# Shaping a minibinder against an archaeal tetratricopeptide repeat protein

The target is an archaeal tetratricopeptide repeat protein, or possibly one domain of it. The binding site spans several of its helices and adjoining loops, mixing nonpolar patches with charged side chains.

Target sequence: MTGLFGKKSNKKESSVRNQMKELRKLVKDKQYDKAIKVGDGILRKTPHNHDVHFIIGGIYYMRGKLKTALIHFDEALKIGEYDPDVLLLKANAHFKLGQIKDSIASCEKLKEIDPKNKSLKELESKIQQRNKN

The starting binder is a helical protein of 93 residues: MDIDEMVEMLEDARFRKNPEARLEEIDKLIELAEKEIKKNRKSDDSKNKKTNKKLLRILRILYELRYEYRRMVGDDGFDPSDWVDEFLNDDNQ

The predicted pose of the binder on its target:
Amino acid sequence: MTGLFGKKSNKKESSVRNQMKELRKLVKDKQYDKAIKVGDGILRKTPHNHDVHFIIGGIYYMRGKLKTALIHFDEALKIGEYDPDVLLLKANAHFKLGQIKDSIASCEKLKEIDPKNKSLKELESKIQQRNKN
Amino acid sequence: MDIDEMVEMLEDARFRKNPEARLEEIDKLIELAEKEIKKNRKSDDSKNKKTNKKLLRILRILYELRYEYRRMVGDDGFDPSDWVDEFLNDDNQ
């Protein structure tokens, strides 16, 4: 009998899948407060969900909550340490916090996998301009 | 699995035609490649550095395929990577 074990697993996966659809719709519609609440609900069930951490981190980044954003980006990188999009967001967050050494470190890691990344080159230019000041 | 086998699998047209089944394998291959890169960096061996250059090129391909396949299996053909420009937009800040 695929019993209680299989039944519980299917309900959790189906529930998370539905919540992910809702999360994506809320972000597309720019309902960021609701998106964070739904995302937090997903994380209570799946604490290491890469996509939720990526999305929620991005929302906090847009709101200037850069330290909170970085917590989420670091969680996302546990499951894909060379993820180019997360590395780019992390590098930009560190730059905005004035943490230039950490921003450069993320840029160097991104450069290892995607050395011609246009957004990376733009950030490196911003880092150079900040060092003039 | 060695690097030549990874290359052959990634070049197989049937691998690219079955996105739901292959997305899980792509995620597994990313994990294996990243673990091997980390392992190889524990020594200053020049052979390990050469191997890591190949692994990094494979990893780039794997992340590109992951993006492509996530769009194929998503309900609306959409991936969270499509929001990076929105997240980085200065007008939102």

All structures and binding effects described here are computed, not measured. Each step mutates the template, meaning the best design so far, and is compared with it. Target residues are always identified as such; all others belong to the binder.

## Helices 3 and 4

Step 1. What does L56E+N92V, in helices 3 and 4, do?

Prediction: The design is far less likely to bind, by the model. L56 originally rests against target Y82 and E112, and N92 against target M62. The mutant has no reliable pose, so its contacts cannot be read. A glutamate beside target E112 plausibly brings repulsion, though V92 may also contribute.

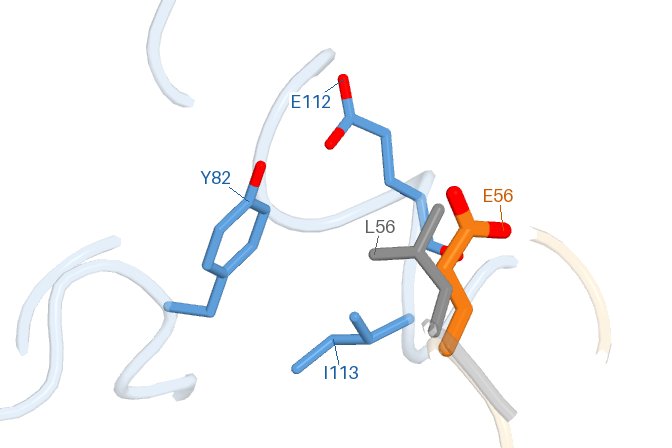
L56E near target Y82, E112 and I113, with the old side chain gray, the new one orange and target residues blue. These views use one predicted model apiece and draw its polar contacts as dashes; a bond that most other predictions lack is treated as absent in the text.

Step 2. How does L59F+D75E+E86F fare?

Prediction: It scores below the template. In helix 3, F59 keeps the leucine's contact with target Y82 but loses target I113. Loop residue E75 drops the salt bridge to target K21. In helix 4, F86 trades a salt bridge to target K30 for packing against target V27, Y32 and M62, which apparently does not offset the losses.

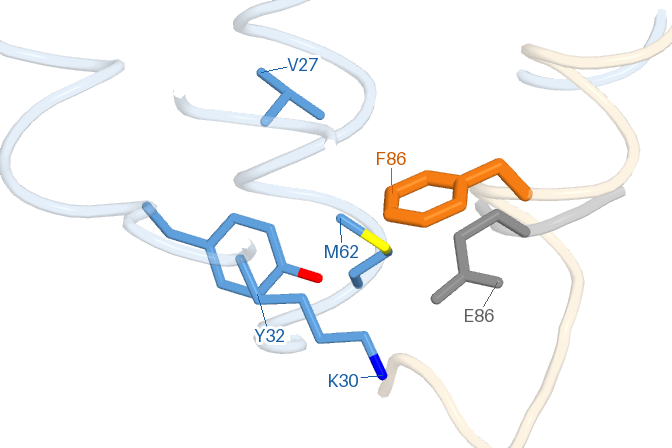
E86F with target V27, K30, Y32 and M62.

Step 3. What about L56F+Y67K, both in helix 3?

Prediction: This pair comes out ahead and becomes the template. F56 retains target Y82 and E112 and also reaches target I113, as suits a larger nonpolar side chain. Y67 had no lasting contact, whereas K67 forms a salt bridge with target D85. Either change, or both, could explain the gain.

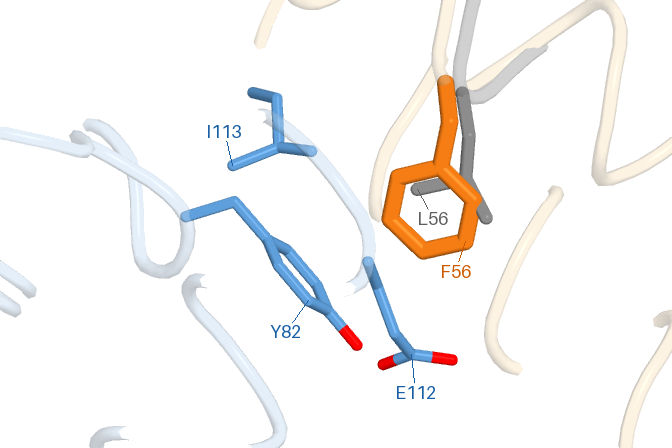
L56F with target Y82, E112 and I113.

## Polar contacts of helix 2, the loops and helix 4

Step 4. Does K38M+D76K+Q93L change the picture?

Prediction: The mutant falls behind. M38, in helix 2, cannot keep the lysine's salt bridge to target E81. Loop residue K76 loses the aspartate's bridge to target R24, bringing positive charge to an already basic region. At the tail, Q93 only grazes the target, and L93 makes no lasting contact. The lost charge pairs are plausible causes.

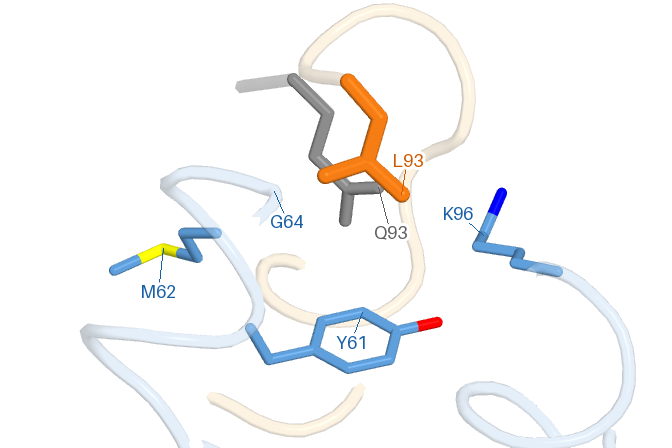
Q93L near target Y61, M62, G64 and K96.

Step 5. How does E34L+R41E+D90E compare?

Prediction: Binding becomes less likely in the model. In helix 2, E34 hydrogen-bonds to the backbone of target E81 and Y82, which leucine's side chain cannot do. E41 gives up the arginine's hydrogen bond to target Y82 and salt bridge to target E112. E90, though still acidic, loses helix 4's bridges to target K96 and K126. All three remove polar contacts, so none can be singled out.

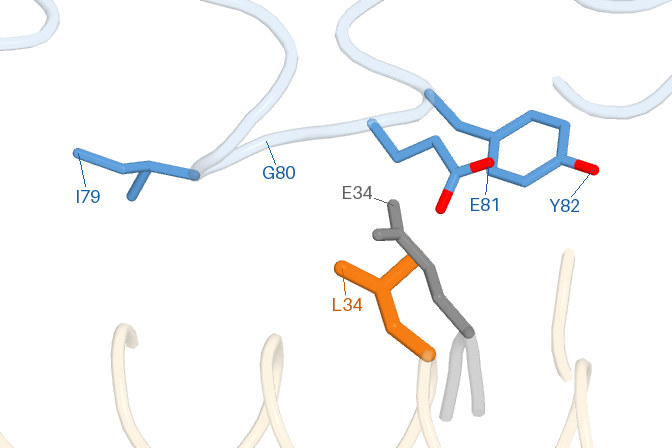
E34L beside target I79, G80, E81 and Y82.

Step 6. What follows from F78Y+E86H?

Prediction: The pair scores below the template. Loop residue 78 goes from packing against target R24 to a backbone hydrogen bond with it. H86 hydrogen-bonds to target Y32 and touches target M62, but loses the bridge to target K30. As in step 2, the result hints that this lysine favors an acidic partner.

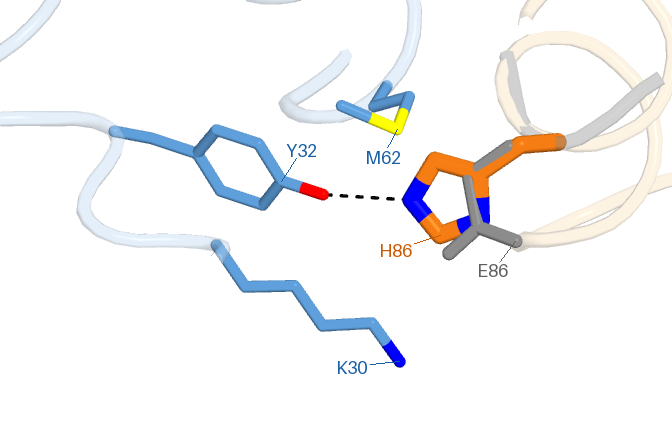
E86H with target K30, Y32 and M62.

## Aromatic and charged residues along the helices

Step 7. Where does L59F+Y63L+E86F land?

Prediction: It lands far behind. In helix 3, Y63 lies along target G80, Y82, D83, P84 and I113, hydrogen-bonding to the loop's backbone. Leucine, lacking both ring and hydroxyl, keeps only target P84. F59 preserves the leucine's partners, while F86 again gives up the salt bridge. The milder drop in step 2 points toward Y63L, although the template and other mutations differ.

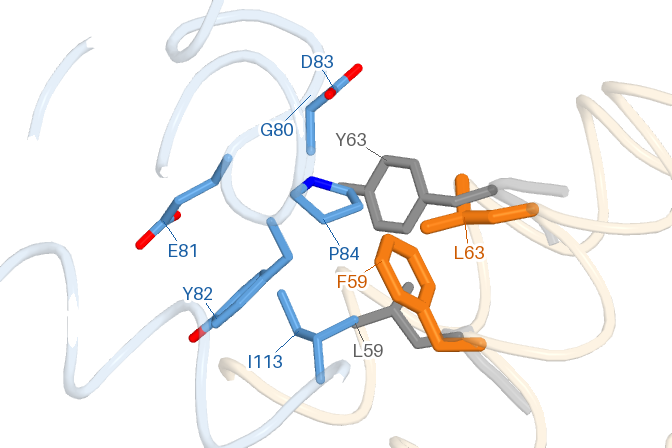
Y63L and L59F against target G80 through P84 and I113.

Step 8. What is the effect of E34R+R70Q?

Prediction: The model rates this design less likely to bind. R34 replaces a like-charge encounter with target E81 by a salt bridge, but loses the backbone hydrogen bonds. At the end of helix 3, Q70 gives up target H50 and holds target D51 by a hydrogen bond instead of a bridge. The pose also shifts. Together with step 5, this suggests that E34's backbone bonds matter more than its awkward charge.

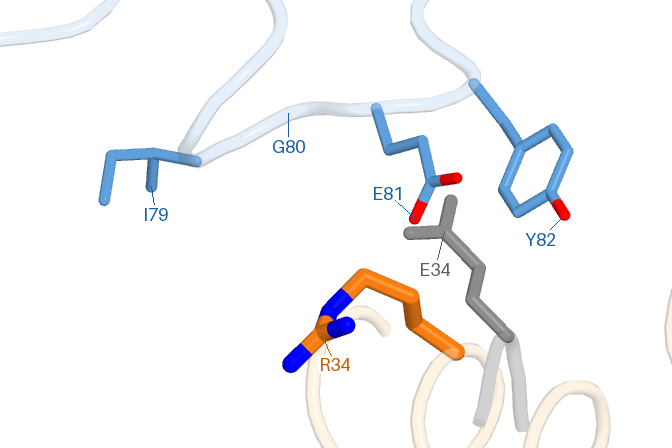
E34R beside target I79, G80, E81 and Y82.

Step 9. And K67E+W83Q?

Prediction: The score drops far below the template's. E67 turns the attraction to target D85 into a meeting of like charges. In helix 4, the smaller, polar Q83 keeps target V27 but loses the tryptophan's contact with target K28. Repulsion and reduced packing could both contribute.

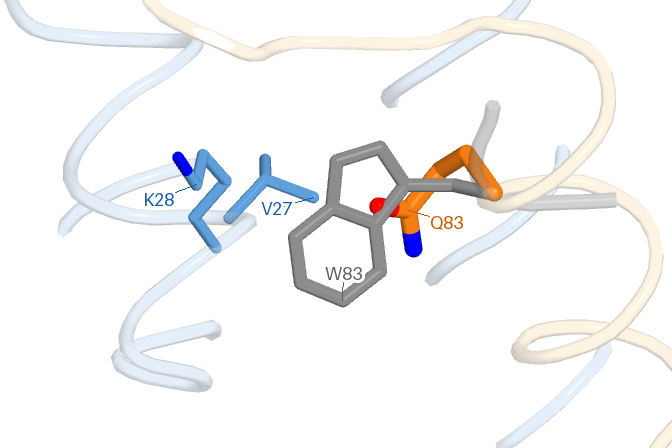
W83Q with target V27 and K28.

## Position 41, the connecting loop and its flanking helices

Step 10. How does R41K+D75E perform?

Prediction: It is about level with the template, which stays. K41 reproduces the hydrogen bond to target Y82 and the bridge to target E112, and E75 keeps the bridge to target K21. Both swaps preserve charge and partners.

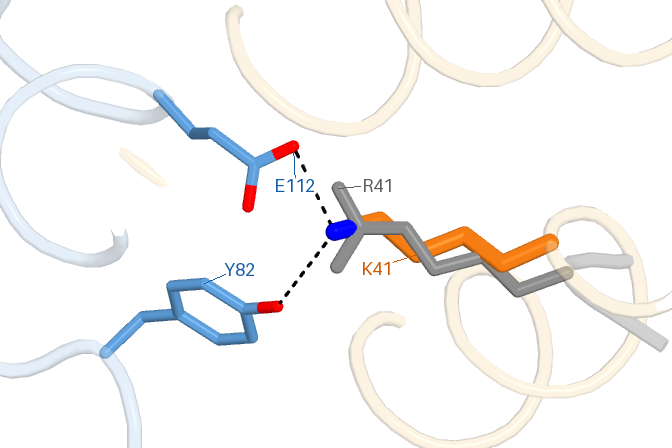
R41K with target Y82 and E112.

Step 11. What happens with R41K+G74S+F87I?

Prediction: The score hardly moves, and the mutations are not kept. K41 again stands in for arginine. Loop residue S74 packs against target R24, replacing the glycine's backbone hydrogen bond. In helix 4, I87 loses target F54 and I55, keeps target G58, M62 and L89, and adds target Y61. This position appears not to need a ring.

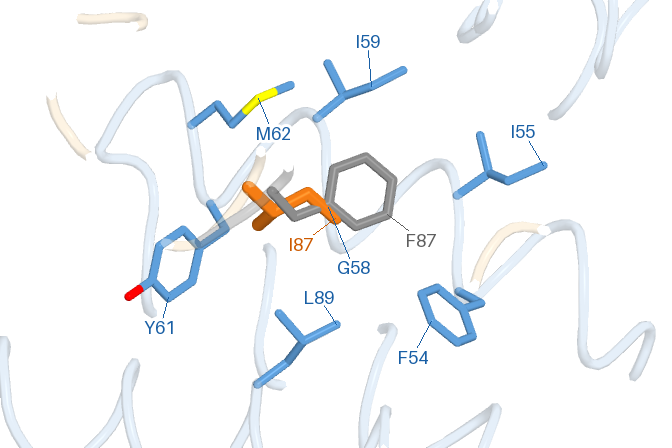
F87I among target F54, I55, G58, Y61, M62 and L89.

Step 12. What does D4E+R70I+D76S bring?

Prediction: The design is more likely to bind, by the model, and becomes the template. Position 4, in helix 1, has no lasting contact either way. I70 leaves target H50 and D51 to pack against target R24, while S76 gives up the bridge to target R24 and rests against target K25.

The pose shifts, forming salt bridges from E20 to target K21, E24 to target R17, and R66 to target D51 in place of target D83. The gain may come from this new seating. It also shows that the bridges from 70 and 76, lost in steps 8 and 4, are dispensable in this pose.

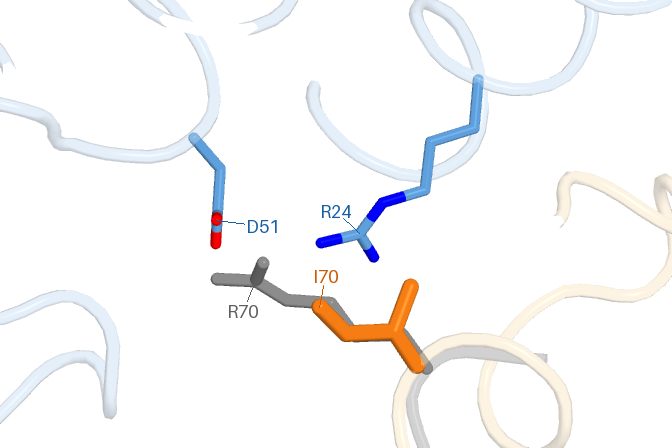
R70I with target R24 and D51, the old binder laid onto the new pose.

## The faces of helices 3 and 4

Step 13. How does R66T+K67N+F87W turn out?

Prediction: It comes out far behind. The shorter, neutral T66 and N67 lose the bridges to target D51 and D85 and make no lasting contact. W87 reaches target F54 and I55 while losing target Y61. Leaving those aspartates without these partners is a likely cost, though the tryptophan's bulk may matter too.

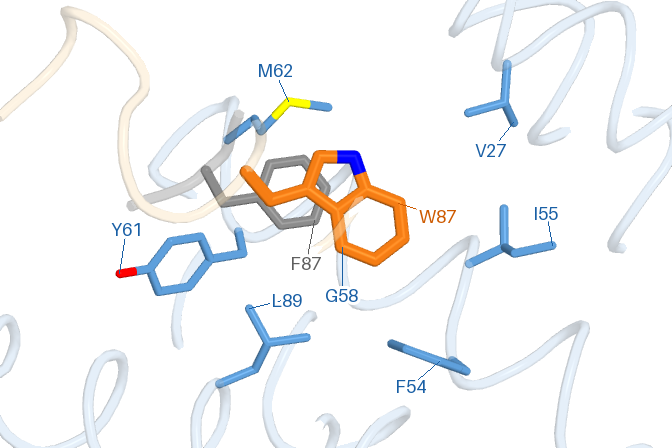
W87, from the mutation F87W, among target F54, I55, G58, Y61, M62 and L89.

Step 14. What comes of D2N+R60K?

Prediction: The two designs score much the same, so the template stands. Position 2, near the chain's start, has no lasting contact in either. In helix 3, K60 keeps target D114 but loses target I113, a contact that seems to matter little.

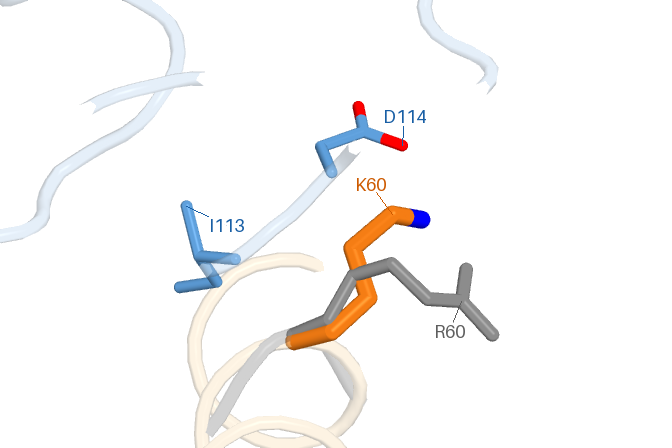
R60K with target I113 and D114.

Step 15. How does R41K+W83F+F87V measure up?

Prediction: It scores above the template and replaces it. K41 holds the same partners as arginine. F83 covers target V27, F54, I55, G58 and M62, giving up the tryptophan's contacts with target Y32 and I59. V87 retains target G58, Y61, M62 and L89, and neighboring L88 gains target Y61 and L89. Smaller nonpolar side chains may let helix 4 settle more snugly. R41K looked neutral earlier, which points toward the other two without separating them.

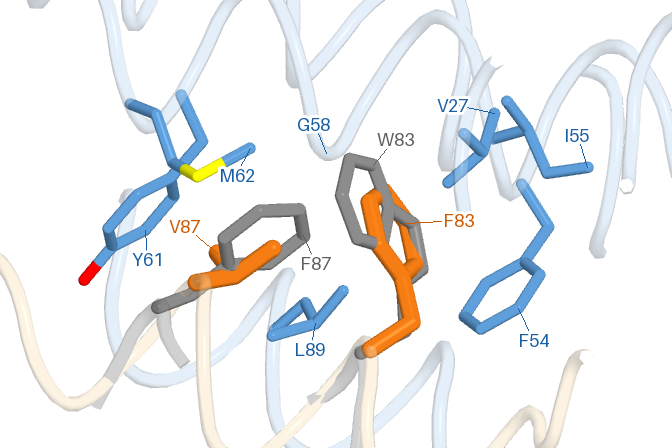
W83F and F87V against target V27, F54, I55, G58, Y61, M62 and L89.

## The rim of the interface

Step 16. What does K38R+G74S+D90L do?

Prediction: There is no appreciable change, and the template stays. R38 forms a salt bridge with target E81, which K38 only grazes in this pose. S74 brushes target K21 and R24, where glycine had no lasting contact, and L90 firms up a faint contact with target M62. These added contacts bring no evident net benefit.

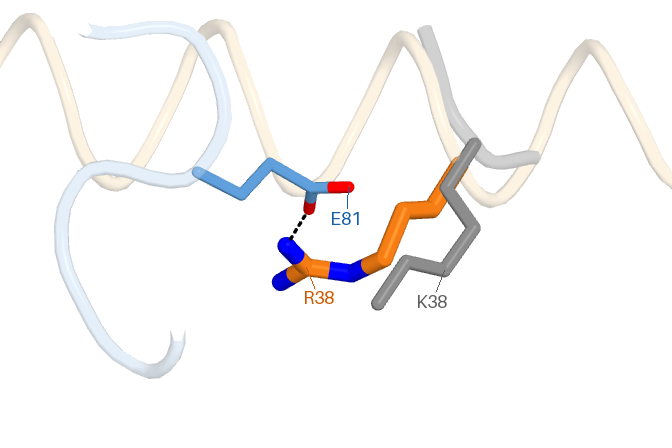
K38R with target E81.

Step 17. And how does K38R+K50E+N92P compare?

Prediction: It roughly ties with the template and is not kept. R38 again bridges to target E81, while position 50, in helix 3, has no lasting contact with either charge. P92 grazes target K96, much as N92 grazes target K126. Proline usually disturbs helices, but is probably tolerated so near the chain's end.

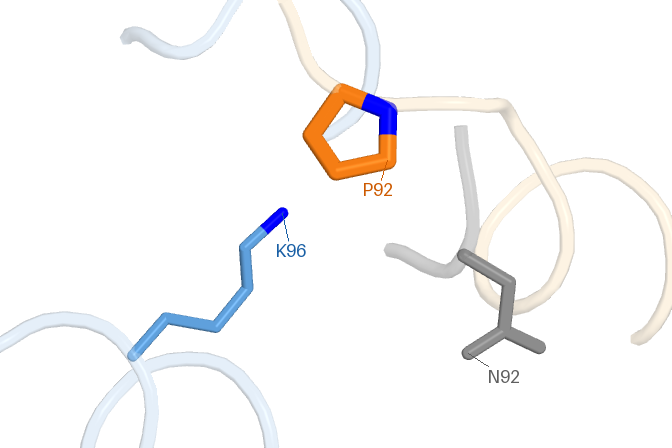
N92P near target K96, the old binder laid onto the new pose.

## What the target wants from a binder

The best design comes from step 15 and carries D4E+R41K+L56F+Y67K+R70I+D76S+W83F+F87V. It scores far above the starting binder, with a confidently predicted interface.

Final sequence: MDIEEMVEMLEDARFRKNPEARLEEIDKLIELAEKEIKKNKKSDDSKNKKTNKKLFRILRILYELRKEYIRMVGDSGFDPSDFVDEVLNDDNQ

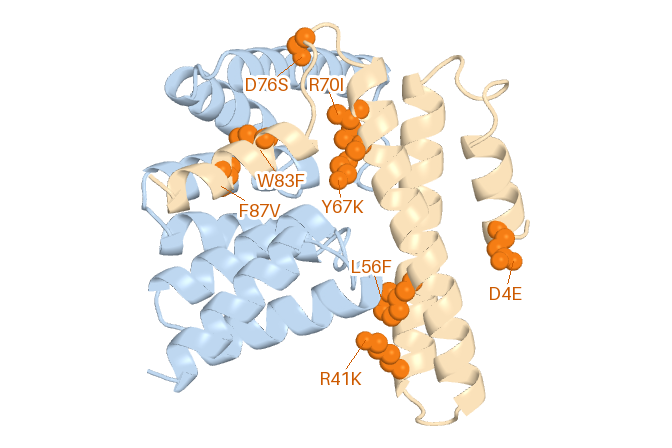
The final complex, with the target pale blue, the binder pale orange and side chains that differ from the start as orange spheres.

Because the mutations come in groups, the roles of single positions are inferences. Around target Y82 and I113, the predictions favor nonpolar packing from F56 and L59, a tyrosine at 63 that both packs and hydrogen-bonds, and a glutamate at 34 that bonds to the loop's backbone.

On the patch formed by target V27, F54, I55, G58, Y61, M62 and L89, they favor moderately sized nonpolar residues: phenylalanine at 83 and valine at 87, supported by V84 and L88.

Around these patches, they favor complementary charge: lysine or arginine at 41 for target E112, R66 for target D51, K67 for target D85, and E86 for target K30. Uncharged I70 and S76 accompany the preferred pose, in which E20 and E24 meet target K21 and R17.

The predictions argue against acids at 41, 56 or 67, leucine at 63, leucine or arginine at 34, neutral residues at 66 and 67 together, glutamine at 83, tryptophan at 87, and aromatic replacements at 59 or 86. Extra contacts at the rim do not by themselves improve predicted binding.